# Mutating a helical minibinder against a Bacillus Knr4/Smi1-like protein

The surface covered by this 63-residue minibinder consisted of strands and loops on a Bacillus Knr4/Smi1-like domain-containing protein, where acidic side chains lay among valines and aromatic rings. The binder faced it with helices 1 and 2. All structures and binding effects described here were computed, not measured.

Target sequence: MSRIVQILEKLENQLDEKNIIKFSVDGEVYEKCCTFNAPADQENIKQFEKKHHALPDDLKEFLCLHNGARIFEDIVFGNKVGGGLHVFSLEEVESELSNDFFDQVDGTAIAALFEGCYLILNKENPNLYLFEDGLEYRLLDVDFETFLQKYIDSEGDAFWE

Starting binder: MSERERELEEQVKEMVRLYRKLERRGKGSPTYNTLQRYFRRVYRFLREEYGDMFLEVLRRELR

In silico complex, binder last:
């Protein structure tokens, strides 16, 4: 069983039948939800890599299970309002390659966190970069699967801050 | 007062309670950034859902 599958099984065991979980921060209770997309077509992953560049194995494994996901999105007054970890679908990854916002970074956006905050793949490093507010671009000490593990284990905390 | 406006009043009161908590905690608090981000999502949601009615109710609640 791969590490990605183990991480996702641990997450799913914490979610209720509606994929909702409650966390407590400083006496405030937050409802969070997870949305998992259907698997990516492996042929589409191969075509992306042929056209653009290789993706790391852990991210490809995630996409083969879910072509994008939203993990720990806030529910406010019964409505999904964003936040959490938005792992991009393959199509979203490709779409963001044309986004001028990322012109100053040498890499590929693969996820969004809170407003203005993105995870970036760089070809020269297996670890992820954080691109925040269009200005701050720094290397994290984690790859995708380790980021995912830490994010889930910390109940969606901004553990890198 | 409409049902929609009554619902908004209750939600704005909860948002204002959270705002007052943020003021008491201050920017040095270890939970401040998490609560601030959540507050901003609540504010944005209500502003988008209710438009100008949100601003009117908010003004009343902050007096």

Each mutant was compared with its parent, the best design up to that point.

## 1. K21E/R41K

Binder Lys21 (helix 1) paired with target Glu28 and hydrogen-bonded to the Asp26 backbone, while binder Arg41 (helix 2) formed salt bridges with target Asp74 and Glu115. Predicted affinity was far lower. Glu21 hardly reached the target, and Lys41 kept some packing but no salt bridge. Charge repulsion and lysine's shorter reach may both have contributed.

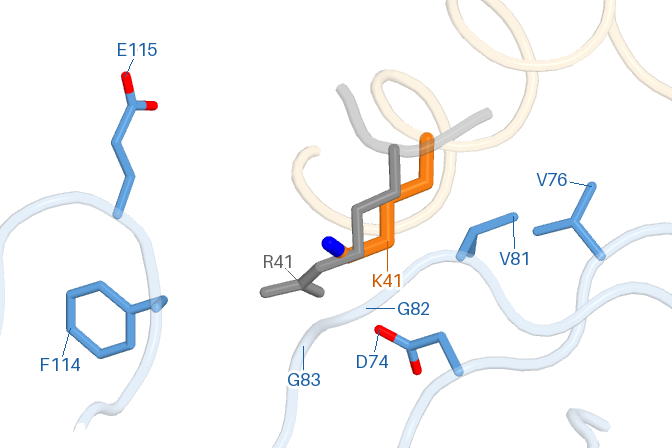
R41K near target Asp74 and Glu115, with the old side chain gray, the new one orange and target residues blue. Only one of the repeated predictions is pictured each time, with dashes for its possible hydrogen bonds; the description keeps to bonds found in a majority of the models.

## 2. R25Y/Y38L

Binder Arg25 (helix 1) paired with target Asp26, and Tyr38 (helix 2) lay against target Tyr30, Asp74 and Val76. The mutant underperformed in silico. Tyr25 touched target Val25 and replaced the salt bridge with a hydrogen bond, while Leu38 missed Val76. Losing either the charge or the broad ring could have been responsible.

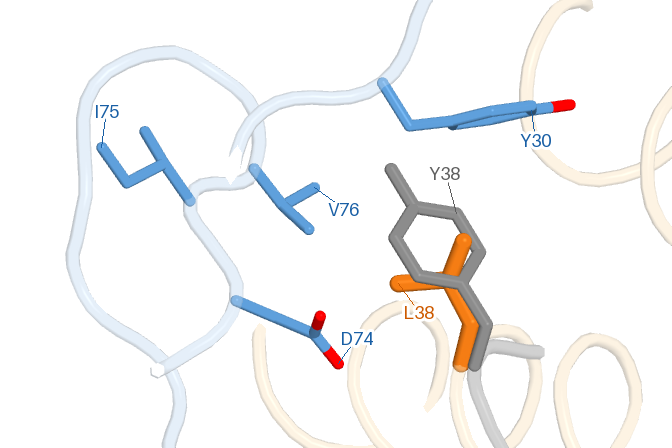
Y38L beside target Tyr30, Asp74 and Val76.

## 3. R37M/V42Y

On binder helix 2, Arg37 rested on target Phe114 and paired with Glu161, while Val42 touched target Val76 and Phe77. The combination was predicted to be strongly deleterious. Met37 made no lasting contact. Tyr42 kept valine's partners, but its bulk may have crowded binder Tyr38, which lost target Val76.

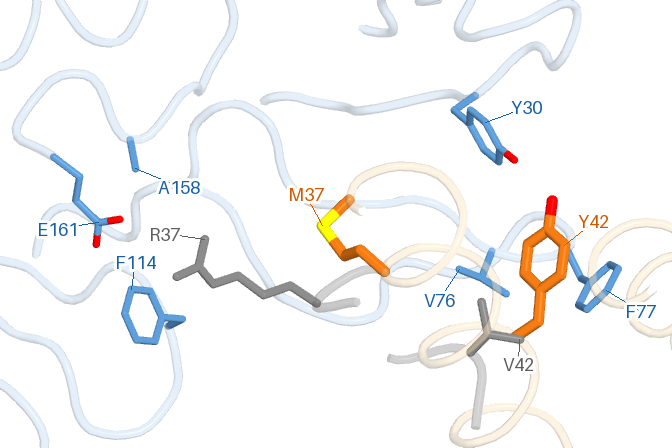
V42Y and R37M with target Val76, Phe77, Phe114 and Glu161.

## 4. Q11F/R37W

Binder Gln11 (helix 1) touched target Phe77, and Arg37 engaged target Phe114 and Glu161. This mutant underperformed badly in silico. It could not be placed reliably on the target, so no contacts were available to explain the drop.

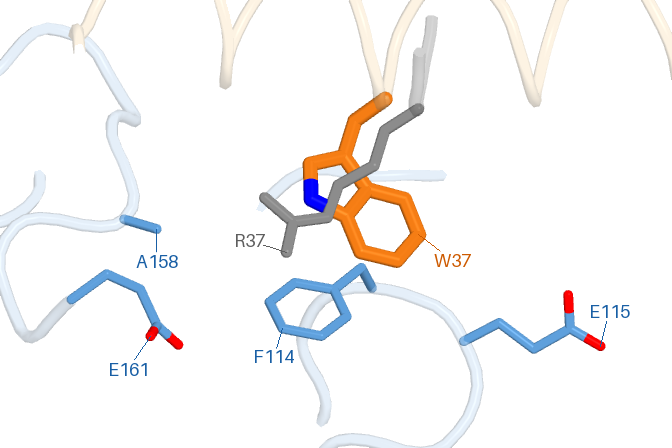
R37W near target Phe114 and Glu161.

## 5. Y38F/F45L

Binder Tyr38 covered target Tyr30, Asp74 and Val76; farther along helix 2, Phe45 met target Phe77, Asn79 and Val81. Predicted affinity was much lower. Phe38 kept the same partners, Leu45 retained only Val81, and the start of helix 2 traded contacts at target Val25 and Asp26 for Asp157 and Glu161. The missing hydroxyl may have mattered, as may the reduced packing in this background.

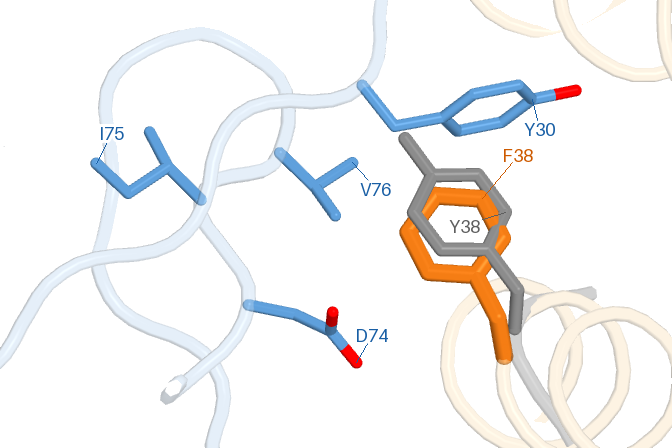
Y38F beside target Tyr30, Asp74, Ile75 and Val76.

## 6. E14T/E49Q

Binder Glu14 (helix 1) sat near the similarly charged target Glu28, whereas Glu49 (helix 2) had no stable contact. The pair was predicted to be beneficial, and this mutant became the parent. Thr14 leaned on target Phe77, while Gln49 stayed unengaged. Binder Asn33, Thr34 and Tyr38 gained hydrogen bonds to target Glu161, Asp157 and the Ile75 backbone, respectively. Less repulsion from an acidic surface was a plausible reason, and either mutation could have contributed.

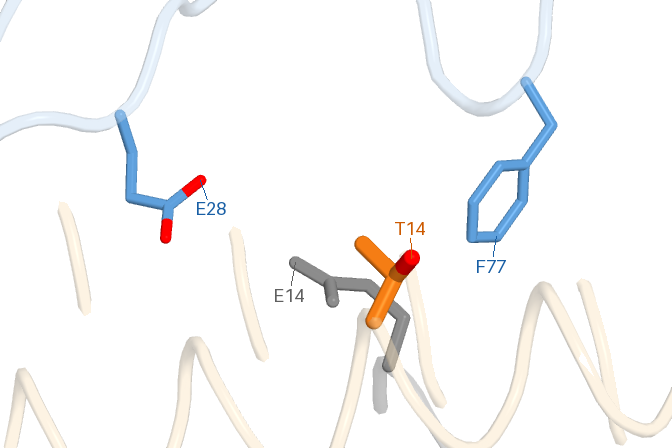
E14T with target Glu28 and Phe77.

## 7. R17H/R37K

Binder Arg17 (helix 1) and Arg37 formed salt bridges with target Glu28 and Glu161, respectively. Replacing them was predicted to be highly deleterious. His17 and Lys37 only grazed those partners. Since lysine preserved the charge, position 37 may also have needed arginine's reach and flat guanidinium group.

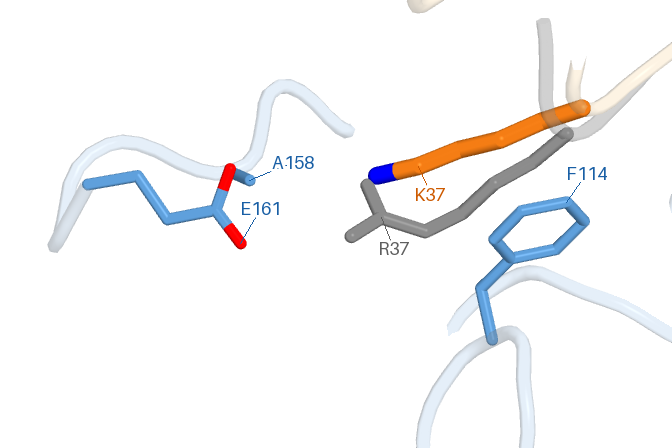
R37K near target Phe114, Ala158 and Glu161.

## 8. R25K/R37N

In the parent, Arg25 paired with target Asp26, and Arg37 spanned target Phe114 and Glu161. The mutant's predicted affinity was far lower. Lys25 touched Asp26 without a salt bridge, and the short, neutral Asn37 merely brushed Phe114. The lost charge pairing was the likely cost.

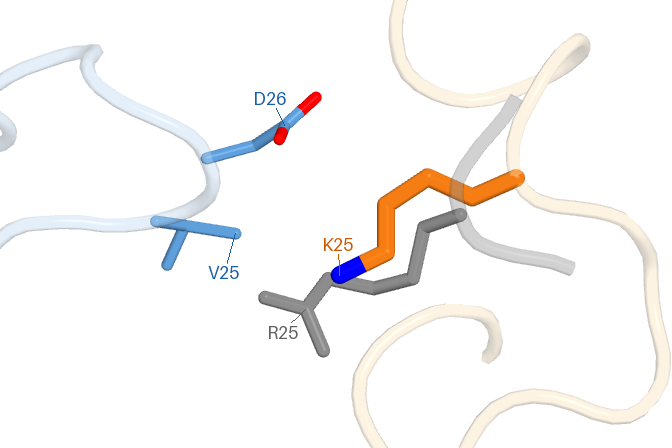
R25K beside target Val25 and Asp26.

## 9. Y19L/F45Y

Binder Tyr19 (helix 1) had no persistent contact, while Phe45 sat among target Val76, Phe77, Asn79 and Val81. In silico, the mutant underperformed. Leu19 remained unengaged, and Tyr45 kept its packing and added a hydrogen bond to Asn79. Binder Tyr38 lost its bond to target Ile75, but the contacts gave no clear explanation.

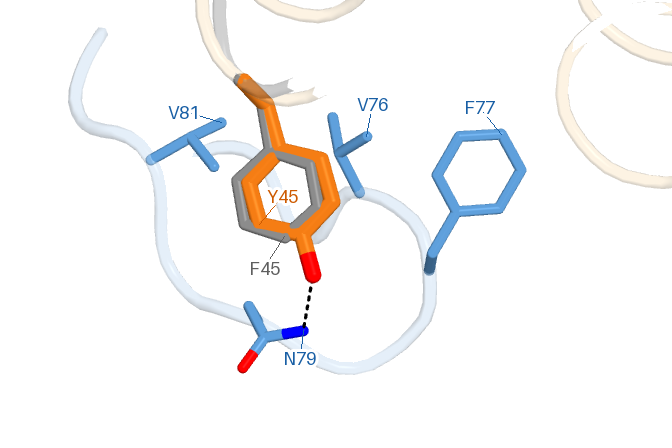
F45Y among target Val76, Phe77, Asn79 and Val81.

## 10. Y38Q/R41A

Binder Tyr38 contacted target Tyr30 and the strand from Asp74 to Val76, while Arg41 bridged target Asp74 and Glu115. These mutations were predicted to be severely deleterious. Gln38 kept only Tyr30, and Ala41 scarcely reached the target. The smaller side chains probably stripped both packing and charge pairing from the middle of the interface.

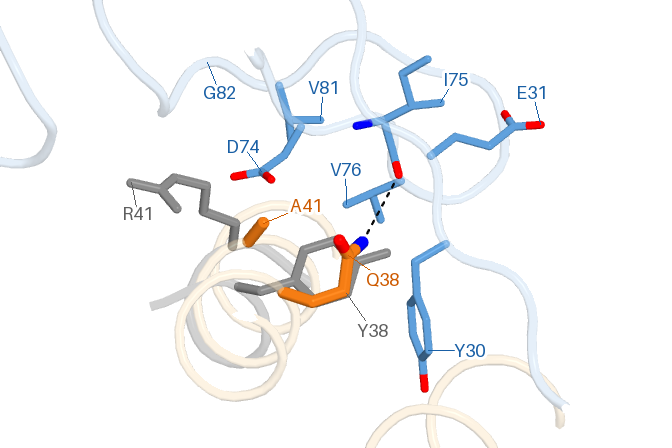
R41A and Y38Q with target Tyr30, Asp74, Val76 and Val81.

## 11. T14E/L18R

On binder helix 1, Thr14 touched target Phe77 and Leu18 touched target Glu28. The combination was predicted to be neutral and was not kept. Arg18 gained a salt bridge to Glu28 and a hydrogen bond to the target's Val29 backbone, but Glu14 put a negative charge back near Glu28. The effects may have cancelled.

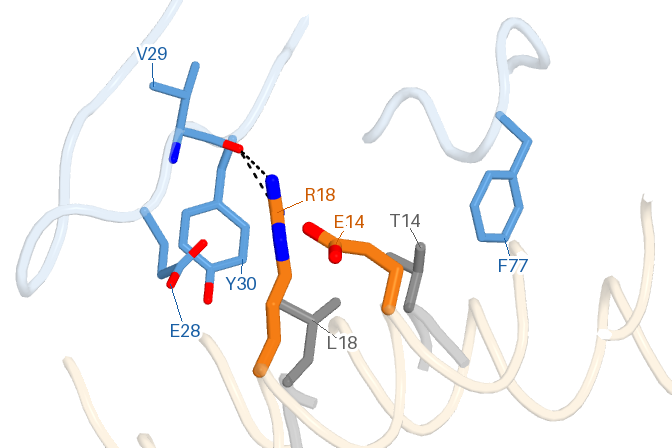
L18R and T14E near target Glu28, Val29 and Phe77.

## 12. R41V/V42L

Binder Arg41 paired with target Asp74 and Glu115 and lay along Val81 to Gly83; its neighbor Val42 met target Val76 and Phe77. Predicted affinity came out much lower. Leu42 kept the same partners, while Val41 touched Asp74 and Val76. Hydrophobic contact apparently could not replace the salt bridges.

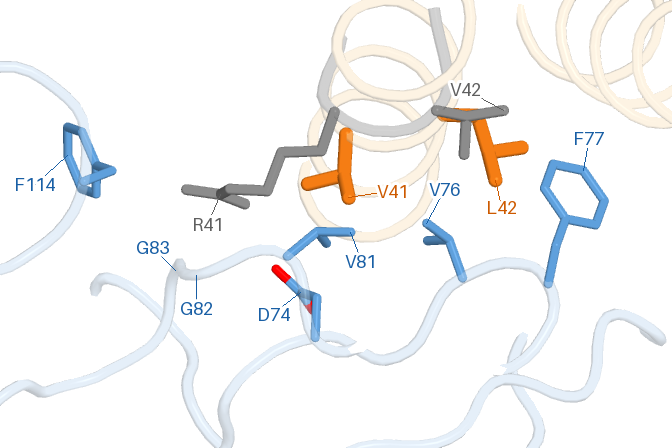
R41V and V42L with target Asp74, Val76 and Phe77.

## 13. T31Q/R37M

Binder Thr31, early in helix 2, skimmed target Val25 and Asp157, while Arg37 held target Phe114 and Glu161. The mutant underperformed its parent in silico. Gln31 remained marginal, and Met37 kept Phe114 but lost Glu161, suggesting that packing alone was insufficient there.

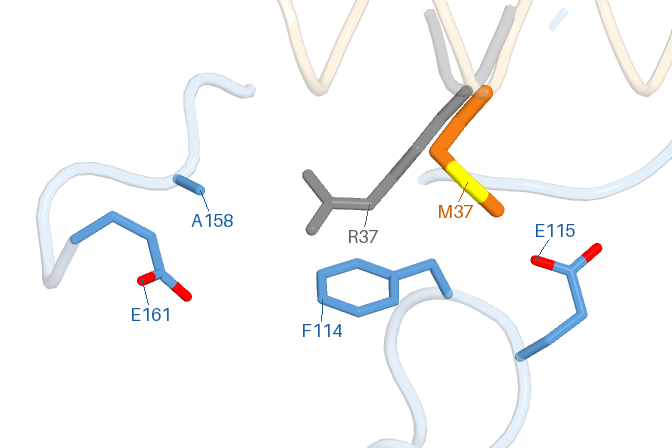
R37M beside target Phe114 and Glu161.

## 14. L18K/F45L

Binder Leu18 rested against target Glu28, and Phe45 against target Val76, Phe77, Asn79 and Val81. The mutant outperformed the parent in silico and replaced it. Lys18 kept Glu28, added target Tyr30 and hydrogen-bonded to the Val29 backbone. Leu45 gave up only Phe77, and binder Pro30 picked up target Phe159.

A long, positive side chain plausibly suited the acidic strand, consistent with Arg18's contacts in mutant 11. F45L had also appeared in the much poorer mutant 5, so its own effect remained unresolved.

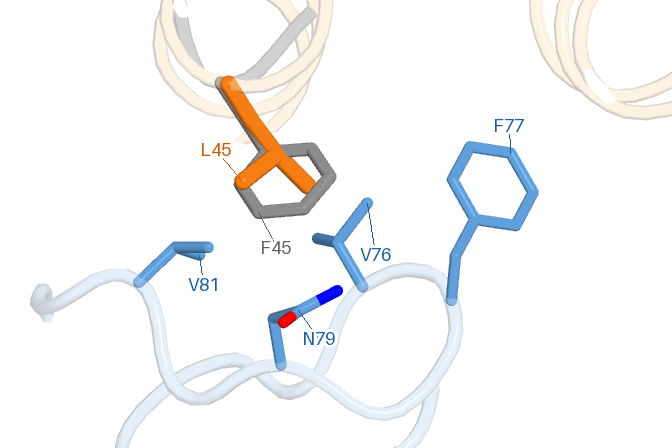
F45L among target Val76, Phe77, Asn79 and Val81.

## 15. E7I/E48D

Neither binder Glu7 (helix 1) nor Glu48 (helix 2) contacted the target consistently. Predicted affinity was about the same, and the parent stayed. Ile7 and Asp48 were equally unengaged, which probably explained the result.

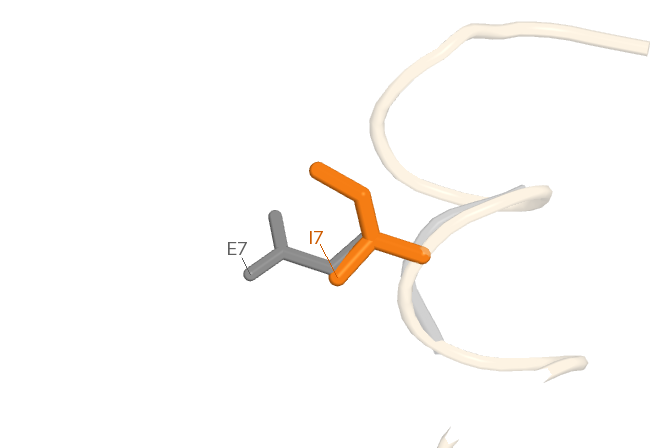
E7I, with no target residue close enough to draw.

## 16. S2T/E56R

Binder Ser2, in the opening loop, and Glu56, on helix 3, lay outside the interface. The mutations were predicted to be neutral and were not carried forward. Neither new residue found a partner, suggesting that positive charge added away from the target offered little.

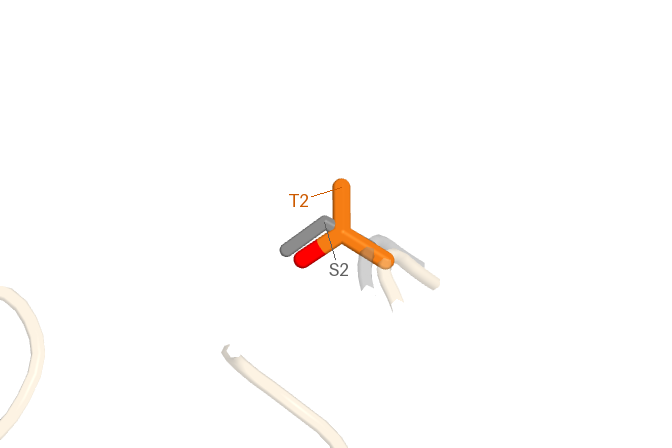
S2T, with no target residue within drawing range.

## 17. E23Q/E48D

Binder Glu23 (helix 1), like Glu48, lacked a steady target partner. The mutant roughly matched the parent in silico and did not replace it. Gln23 and Asp48 made no lasting contacts either, and binder Arg41 lost touch with target Gly83 at little apparent cost.

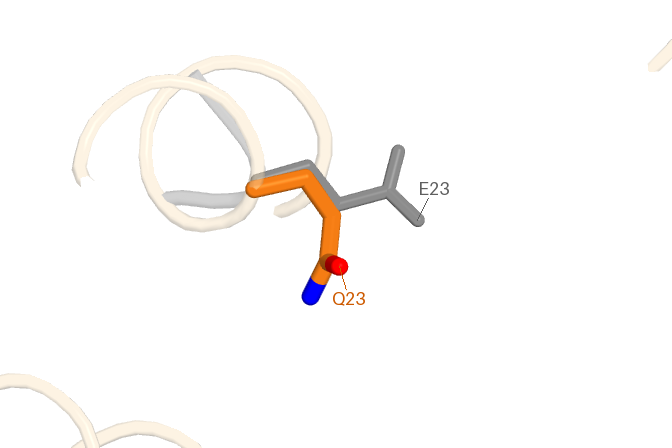
E23Q, with no target residue near enough to show.

## 18. K21L/R37L

Binder Lys21 paired with target Glu28, and Arg37 with target Glu161. The double mutation was predicted to be strongly deleterious. The leucines lay against target Glu28 and Phe114, respectively, but could not form salt bridges, which likely accounted for the loss.

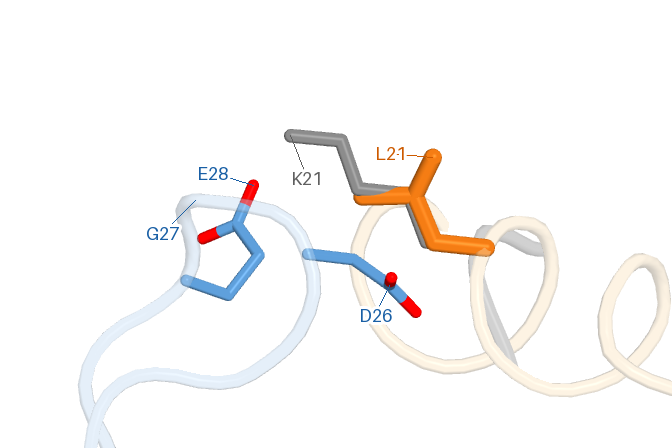
K21L near target Asp26, Gly27 and Glu28.

## 19. K21Y/R41Y

Binder Lys21 engaged target Glu28, while Arg41 bridged target Asp74 and Glu115. With tyrosines in their place, predicted affinity was far lower. No reliable bound arrangement emerged, so lost charge and added bulk remained only possible explanations.

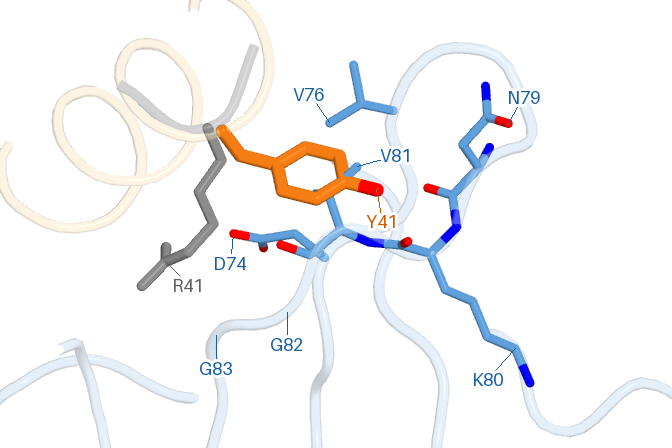
R41Y laid onto the parent's pose, near target Asp74, Val76 and Val81.

## The resulting design and what the target favored

Mutant 14 was the best overall. It carried E14T/L18K/F45L/E49Q and far outperformed the starting design in silico.

Final binder: MSERERELEEQVKTMVRKYRKLERRGKGSPTYNTLQRYFRRVYRLLREQYGDMFLEVLRRELR

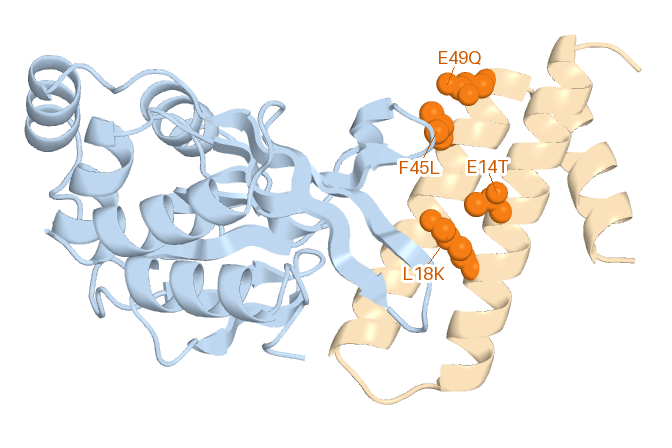
The final complex, with the target pale blue, the binder pale orange and side chains that differ from the start as orange spheres.

The predictions favored positive side chains placed directly against the target's acids. On binder helix 2, that meant Arg37 against target Phe114 and Glu161, and Arg41 between target Asp74 and Glu115. Every mutant that replaced either arginine did worse, even with lysine, although each also carried another mutation. On helix 1, the favored design kept Arg17 and Lys21 at target Glu28 and Arg25 at target Asp26, with a small neutral residue at 14 and a lysine at 18 reaching the target's backbone.

Alongside those charges, the predictions favored binder Tyr38 over target Tyr30 and Val76, and hydrophobic Val42, Leu45 and Leu46 along the patch formed by target Val76, Phe77 and Val81. They argued against acids facing target Glu28, against trading salt bridges for aliphatic or aromatic bulk and, less directly, against enlarging binder position 42. Mutants changed only outside the interface made little predicted difference.